# A nanobody against a MarR family transcriptional regulator

Here is our target, a transcriptional regulator of the MarR family: MEFVVKRVYEQPDPDDGYRALVDRLWPRGMRKDKAAIDEWAKDLAPSAELRSWYHQDLDARREEFAARYREELSASEAVEDFLRRTGGQERVTLLYAARDTQHNHALVLRDVLQEAAAKG

And here is the nanobody we start from: EVQLVESGGGLVQPGGSLTLSCAASGSVSSIYLMAWYRQAPGKKRELVAGIFSRGLIFYMDSVKGRFTISRDNAKNSVYLQMNSLRAEDTAVYYCAASVKRGGTLTEYWGQGTLVTVSS

Folding the sequences together gives this model.
């Protein structure tokens, strides 16, 4: 099973497999009937307080954000539950709205999911 | 309502070692994360290492393999063992505690301890 990331605003592709939105808020300007989303996995998104803290100083807090987000995921059942729901899929595409394709929470989550699936 | 006291700073030669200590008092049961930051003259304060109350540890890439963070729960203290010190490690080192309460994050800071790495 492969986990990949993709911006939610990019065109859906049949090769995306299972499409899960991993943002807490619905993407601005995205119609639900056009999103081709199999699941809105809000419980995998960073908490509101973590996002608020991070946005106060994005550049200075990037590495610490990743550590804090990993801690939130480790303290929750959401990762294990998601792996159970998606266990039959060849590919799971994690969808996110953030404009920065190199530094976003979906990349951290992909790594956490890959690590957790390898241990199971 | 959390107080932090750092100690252990000093002058050391390149390649040397120091251990920094941070003792927490007050409402310590609510501490979610304890971390070390440092600030060199003319630079922004930067993260060094941290330890979450649940035990997860992280390090800045530039200190991995040289620095080790540890915790003594009985003393509510966190330690930073700094080995193989370099001139670029010279900075004021700050201990910080993050507290989660009702969806709000509050940070408390110590006064800092100076580490000087010089020949």
């Amino acid at each position: 099973m492969e986990f990949v990331v993709k911006r939610v605003y990019e065109q859906p592709d049949p090769d995306d497999g299972y499409r899960a939105l991993v943002d807490r808020l619905w993407p601005r300007g995205m119609r639900k009937d056009k999103a081709a989303i199999d699941e809105w996995a809000k419980d995998l998104a960073p908490s509101a307080e973590l996002r608020s803290w991070y946005h106060q100083d994005l550049d200075a807090r990037r590495e610490e954000f990743a550590a804090r987000y990993r801690e939130e995921l480790s303290a929750s059942e959401a990762v294990e539950d998601f792996l159970r729901r998606t266990g039959g899929q060849e590919r799971v595409t994690l969808l996110y709205a953030a404009r920065d394709t190199q530094h976003n929470h979906a990349l951290v989550l992909r790594d956490v999911l890959q690590e957790a699936a390898a241990k199971g | 309502e959390v107080q932090l006291v750092e100690s252990g700073g000093g002058l050391v030669q390149p390649g040397g070692s120091l251990t920094l200590s941070c003792a927490a008092s007050g409402s310590v049961s609510s501490i979610y994360l304890m971390a070390w930051y440092r600030q060199a003259p003319g630079k922004k304060r930067e993260l060094v290492a941290g330890i979450f109350s649940r035990g997860l540890i992280f390090y800045m890439d530039s200190v991995k393999g040289r620095f080790t963070i540890s915790r003594d729960n009985a003393k509510n203290s966190v330690y930073l063992q700094m080995n193989s010190l370099r001139a670029e490690d010279t900075a004021v080192y700050y201990c910080a505690a993050s507290v989660k309460r009702g969806g709000t994050l509050t940070e408390y800071w110590g006064q800092g301890t100076l580490v000087t790495v010089s020949s």

The site is mostly helical and rich in charge. Along one stretch the target presents Glu63, Glu64, Arg68, Glu71 and Glu72, with the small Ala67 among them, while a neighboring patch offers Glu49, Leu50 and Trp53. The nanobody sets its CDR2 loop against target Ala67 and Glu71, its CDR3 against Trp53 and Arg68, and part of its framework against Glu64. Residues are numbered sequentially along each chain, without an antibody numbering scheme.

Every structure and binding outcome here is a computational prediction, and none comes from an assay. We compare each mutant with the template, meaning the best design so far.

## Around the three loops

We begin in CDR1 with Leu33→Phe. The leucine just grazes target Glu64 and Arg68. This mutant ranks worse than the template, and it cannot be placed on the target with confidence. A rigid ring may be too bulky for the space beside those charged side chains.

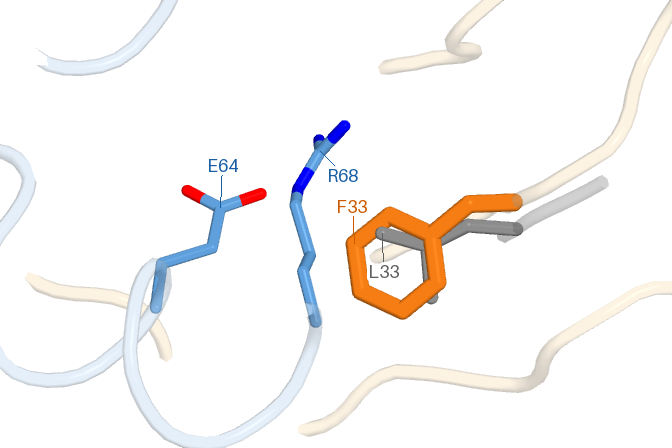
Leu33→Phe, with the old side chain in gray, the new one in orange, and target Glu64 and Arg68 in blue. Each close-up shows one of several predicted models, with close polar atoms joined by dashes; only those that persist from model to model count as bonds in the text.

Over in CDR2, Leu56 rests against target Glu71, and the mutation is Leu56→Gln. The mutant is predicted to bind more weakly, with no dependable pose to inspect. A glutamate has nonpolar carbons beneath its charged tip, and leucine probably covers them better than a polar amide does.

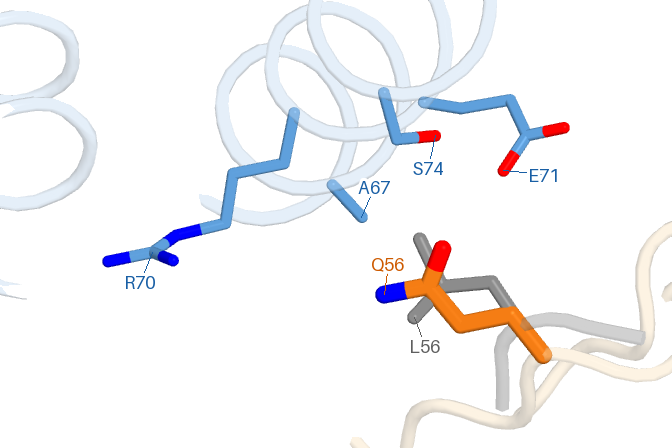
Leu56→Gln with target Ala67, Arg70, Glu71 and Ser74.

Gly103→Asn adds a side chain in CDR3, where the glycine makes only glancing contact with target Glu49. The change is computed to be unfavorable, and the binding geometry becomes uncertain. So faint a contact hardly explains the result, though the loop may need the backbone freedom of glycine.

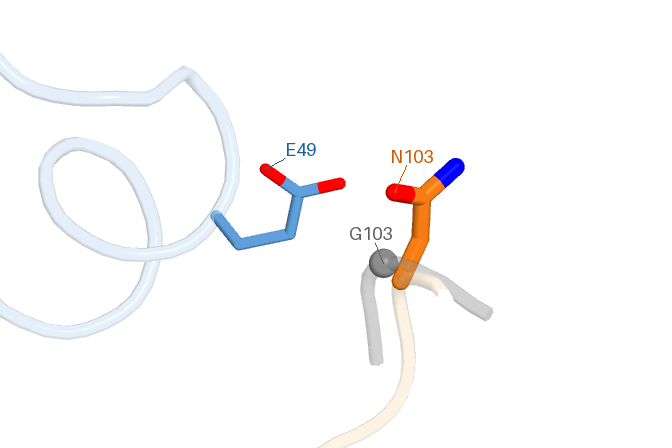
Gly103→Asn beside target Glu49.

Now consider Phe52→Leu in CDR2. The phenylalanine lies across target Ala67, Arg68 and Glu71. With leucine there, the nanobody is expected to be a weaker binder, and no reliable complex emerges. Leucine is still hydrophobic, so what goes missing is plausibly the broad, flat face that spans this part of the helix.

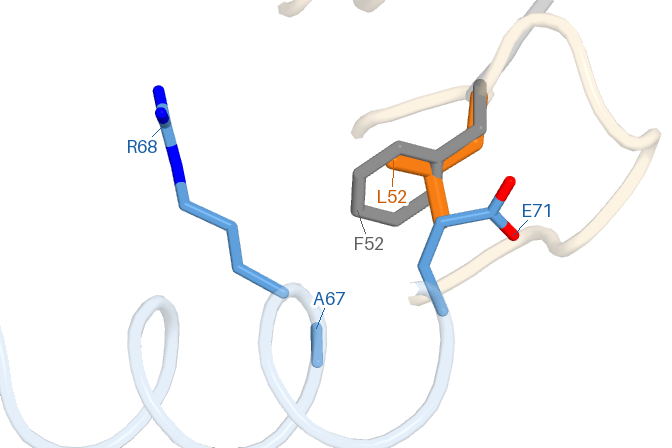
Phe52→Leu laid onto the template's pose, with target Ala67, Arg68 and Glu71.

Back in CDR3, Ser98→Arg replaces a serine that hydrogen-bonds to target Arg68. This one ranks worse. Its contacts cannot be read with confidence, but a long, positive side chain next to the target's own arginine would likely bring both crowding and repulsion.

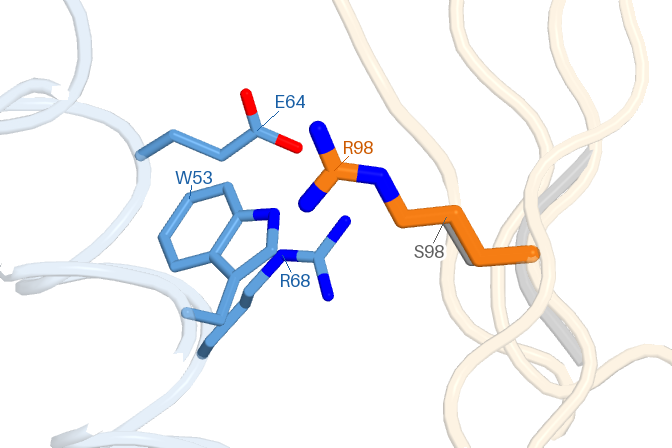
Ser98→Arg overlaid on the template's pose, with target Trp53, Glu64 and Arg68.

Glu107, also in CDR3, has mixed surroundings: it forms a salt bridge with target Arg68 but sits near the like charge of target Glu64. Glu107→Leu removes its charge, and the mutant is predicted to bind more weakly. No convincing pose is found. Presumably, giving up the salt bridge costs more than escaping the repulsion returns.

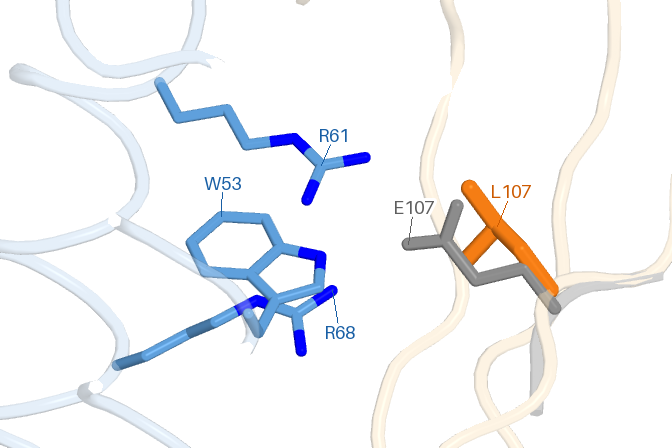
Glu107→Leu placed on the template's pose, with target Trp53, Arg61 and Arg68.

Arg54→Gly strips a side chain from CDR2. The arginine leans on target Glu71 and Ala75, pairs its charge with Glu71, and hydrogen-bonds to the backbone of Ser74. The mutation is computed to be unfavorable and leaves the nanobody's placement in doubt. Glycine offers neither reach nor charge, so this end of the interface may lose an anchor.

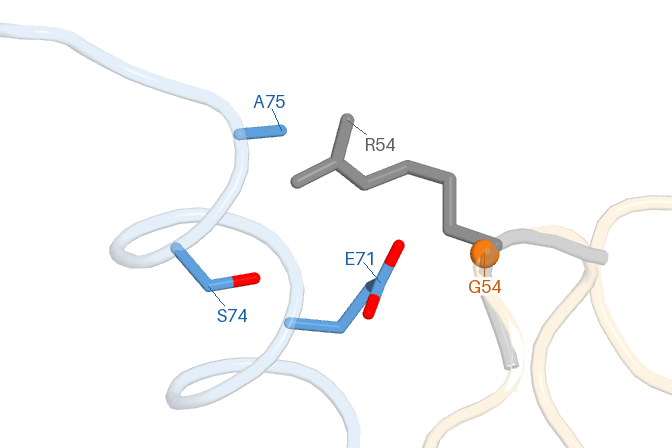
Arg54→Gly superimposed on the template's pose, with target Glu71, Ser74 and Ala75.

Still working from the starting design, we come to Glu107→Asp, which shortens the acid lying between target Arg68 and Glu64 by one carbon. The mutant ranks better and becomes the template. Aspartate keeps the bridge to Arg68, and in this model it is no longer close to Glu64. Framework Leu47 and Met60 of the nanobody also gain contact with target Glu63. The shorter acid seems to preserve the attraction while letting the nanobody settle more closely.

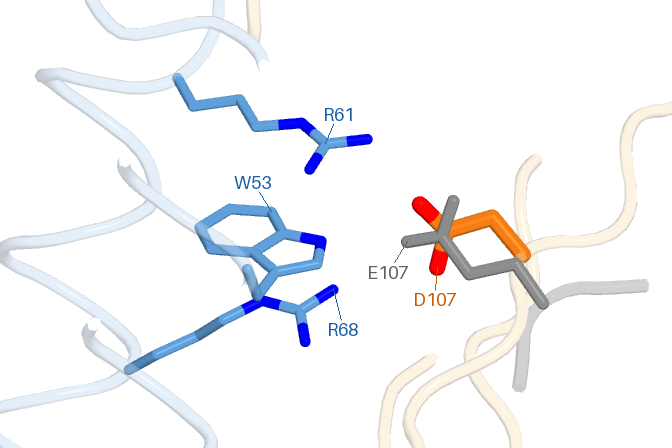
Glu107→Asp with target Trp53, Arg61 and Arg68.

## The CDR2 face and the turn of CDR3

With Asp107 carried forward, the next mutation is Arg54→Tyr. In this template the arginine still contacts target Glu71 and Ala75, with a salt bridge to Glu71 and a hydrogen bond to Ser74. The mutant is expected to be a far weaker binder, and its pose is unresolved. Tyrosine has bulk and can donate a hydrogen bond, but apparently these do not replace a flexible, positive side chain.

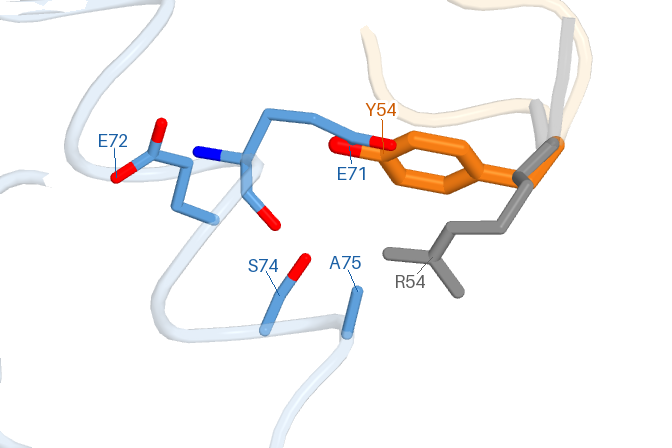
Arg54→Tyr laid onto the template's pose, with target Glu71, Glu72, Ser74 and Ala75.

What about Phe52→Tyr, which adds a hydroxyl to the ring covering target Ala67, Arg68 and Glu71? It ranks far worse, and we have no trustworthy view of its contacts. The hydroxyl may lack room, or it may be shut away from water without a hydrogen-bonding partner.

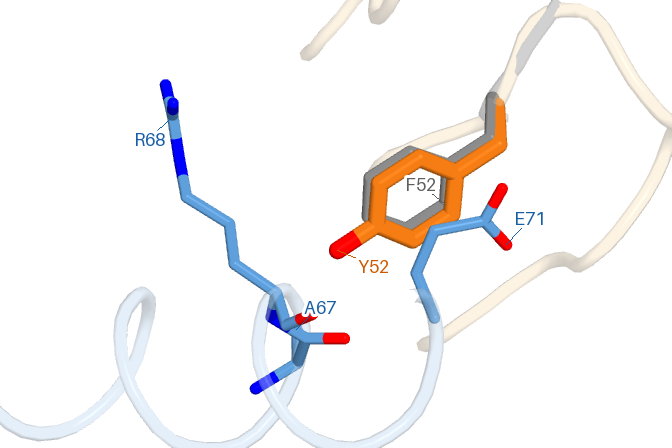
Phe52→Tyr overlaid on the template's pose, with target Ala67, Arg68 and Glu71.

Phe52→Trp puts a larger, double ring at that same contact with target Ala67, Arg68 and Glu71. Binding is predicted to be much weaker, and the complex is poorly defined. Taken together, leucine, tyrosine and tryptophan suggest that this spot selects for the particular size and nonpolar edge of phenylalanine.

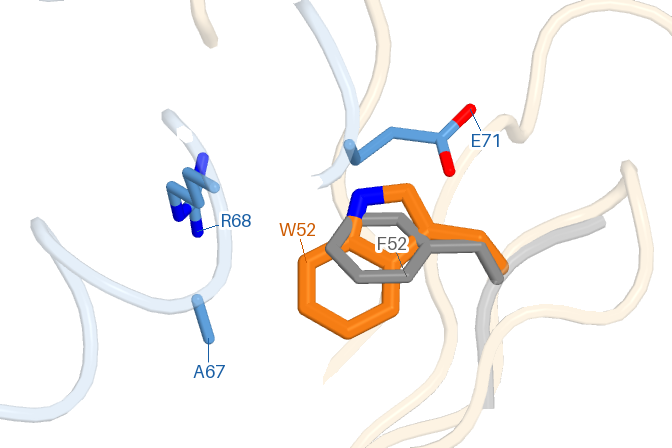
Phe52→Trp with target Ala67, Arg68 and Glu71.

Gly103→Gln returns us to the CDR3 glycine that skims target Glu49. The mutant ranks worse and has no well-supported pose. Two amides of different lengths have now fared alike, which may point to the shape of the loop more than to any contact with the target.

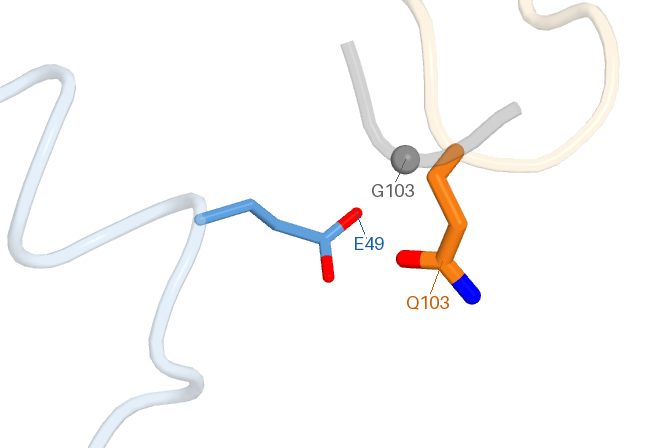
Gly103→Gln beside target Glu49.

Arg54→Met offers a long, flexible, neutral chain where arginine engages target Glu71, Ser74 and Ala75. This is computed to be highly unfavorable, and the nanobody's position is again uncertain. Glycine, tyrosine and methionine differ greatly in shape but all lack positive charge, so the salt bridge to Glu71 is the likeliest common loss.

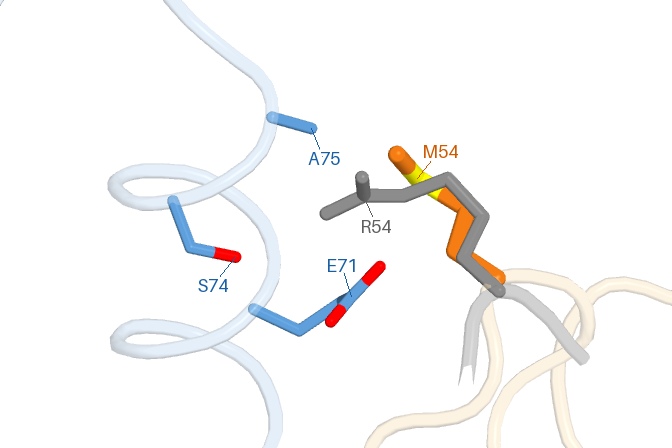
Arg54→Met with target Glu71, Ser74 and Ala75.

Further along CDR2, Phe58 sits over target Ala67, and the mutation is Phe58→Leu. The mutant is predicted to bind far more weakly, with no clear binding mode. An alanine projects very little from its helix, and it may take a wide ring to reach and cover that low surface.

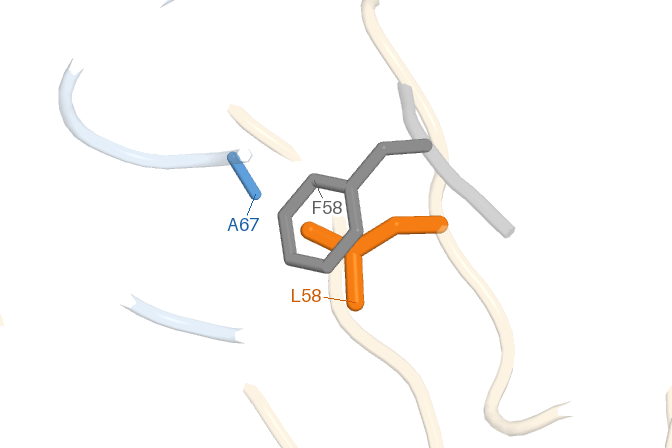
Phe58→Leu beside target Ala67.

## CDR3 and CDR1 around target Trp53 and Arg68

Leu105 in CDR3 contacts the ring of target Trp53. Leu105→Met swaps its branched side chain for a longer, unbranched one. The mutant is expected to be a far stronger binder, and it takes over as the template. Methionine keeps Trp53 and also reaches target Glu49 and Leu50. Its flexibility probably lets it follow the contour of this patch and bury more nonpolar surface.

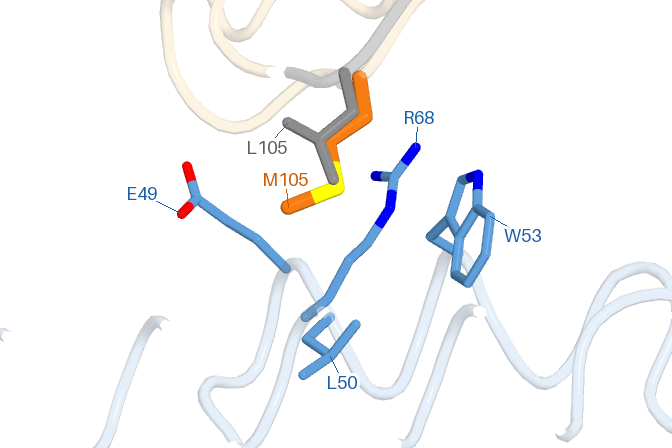
Leu105→Met with target Glu49, Leu50, Trp53 and Arg68.

On the template carrying Met105 and Asp107, Ser98→Gly removes the side chain of the serine that hydrogen-bonds to target Arg68. The mutation is computed to be highly favorable, and it is kept. Glycine only brushes Arg68, but the nanobody's Asp107 now lies against target Trp53. The glycine's own contacts do not explain the gain. Extra room or flexibility may let CDR3 seat itself better, which would also fit the setback with bulky arginine here.

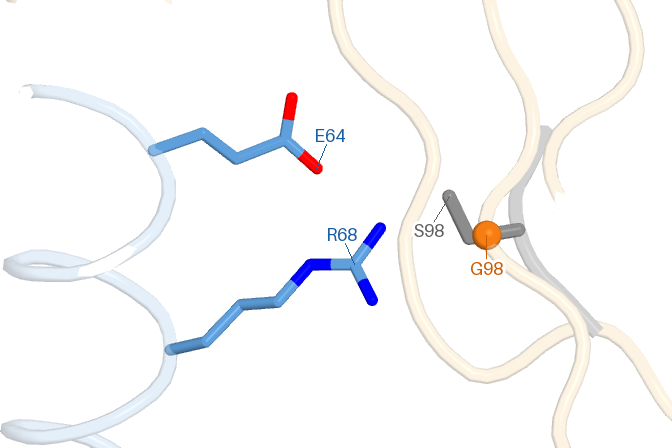
Ser98→Gly with target Glu64 and Arg68.

Met105→Ile puts a branch close to the backbone, where methionine spreads over target Glu49, Leu50 and Trp53. This mutant ranks far worse than the template. Isoleucine touches the same residues, yet the salt bridge that the template makes between nanobody Asp107 and target Arg61 is gone. As with leucine, a shorter, branched chain may fit less well, in this case perhaps shifting the loop. Having the same neighbors does not guarantee the same fit.

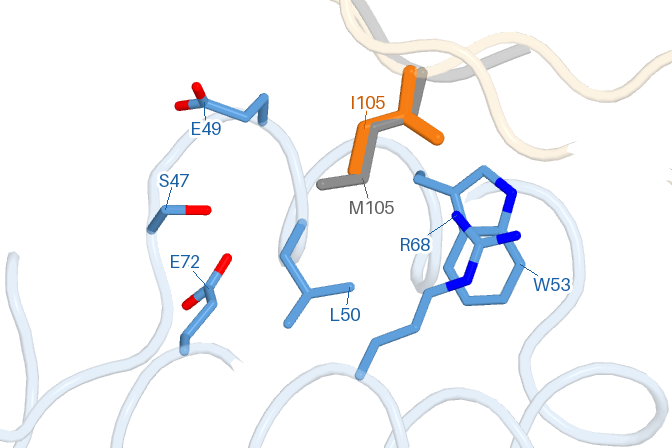
Met105→Ile with target Ser47, Glu49, Leu50, Trp53, Arg68 and Glu72.

In CDR1, Leu33 is by now nestled against target Glu64 and Arg68. With Leu33→Tyr, the nanobody is predicted to bind much more weakly. Tyrosine retains that packing and even adds a hydrogen bond to Glu64. Elsewhere, however, nanobody Met60 loses target Glu63, and Asp107 loses its bridge to target Arg61. As suspected for phenylalanine, a ring here may wedge the surfaces apart.

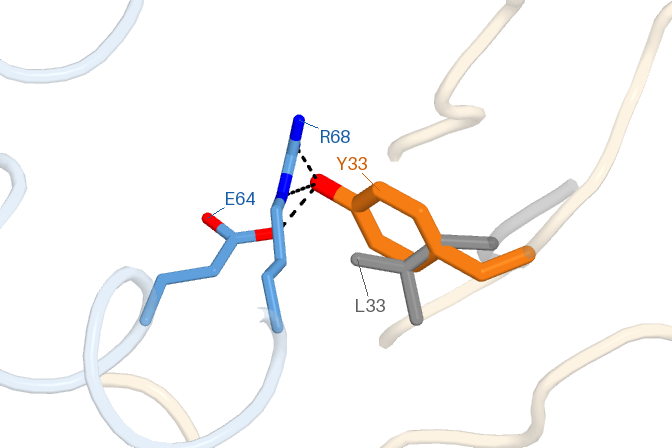
Leu33→Tyr with target Glu64 and Arg68.

Asp107→Ile makes the CDR3 acid nonpolar. In the current template the aspartate bridges to target Arg61 and Arg68, touches and hydrogen-bonds to Trp53, and is near the like charge of Glu64. The mutant is expected to be a far weaker binder, and no credible pose remains. As with leucine at this position, the acid's polar partners appear to be worth more than relief from the nearby repulsion.

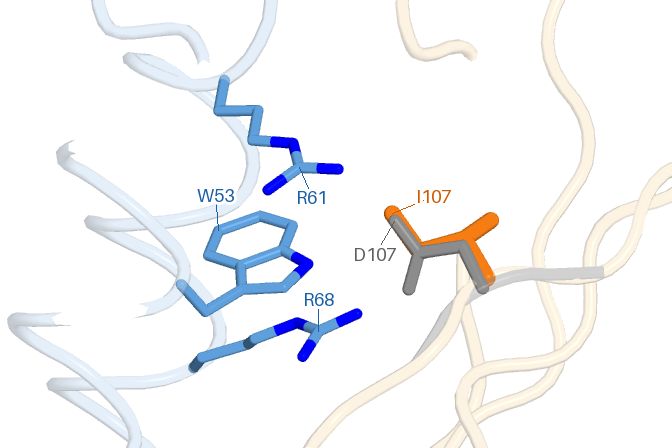
Asp107→Ile placed on the template's pose, with target Trp53, Arg61 and Arg68.

## The interface as a whole

The best design overall is Ser98→Gly + Leu105→Met + Glu107→Asp, with all its mutations in CDR3. It ranks far better than the starting nanobody, and its interface is predicted with confidence.

Its sequence is: EVQLVESGGGLVQPGGSLTLSCAASGSVSSIYLMAWYRQAPGKKRELVAGIFSRGLIFYMDSVKGRFTISRDNAKNSVYLQMNSLRAEDTAVYYCAAGVKRGGTMTDYWGQGTLVTVSS

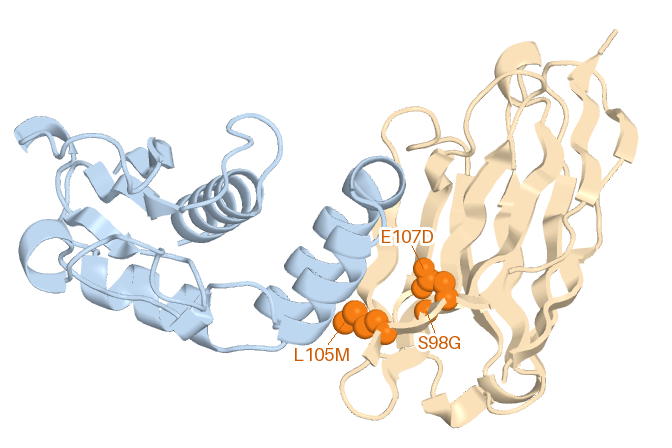
The final complex, with the target in pale blue, the nanobody in pale orange, and the side chains that differ from the start as orange spheres.

So what does this target want? In CDR2, the predictions favor phenylalanines at 52 and 58 over the helix around target Ala67, with leucine at 56 and a positive arginine at 54 to meet target Glu71. In CDR3, they favor a flexible methionine at 105 across target Glu49, Leu50 and Trp53, a short acid at 107 between target Arg61 and Arg68, and glycines at 98 and 103.

In CDR1, they prefer leucine to an aromatic ring at 33. The modeled interface also includes nanobody Tyr32 on target Arg68, and framework Tyr37, Leu47 and Met60 along target Glu63 and Glu64, though no mutant tests those positions.

The predictions argue against neutralizing nanobody position 54 or 107, altering the rings at 52 or 58, making 56 polar, branching 105, or adding bulk at 33, 98 or 103. They favor a binder that keeps the charge pairs at 54 and 107 and leaves its loops room to settle, even at the price of a hydrogen bond.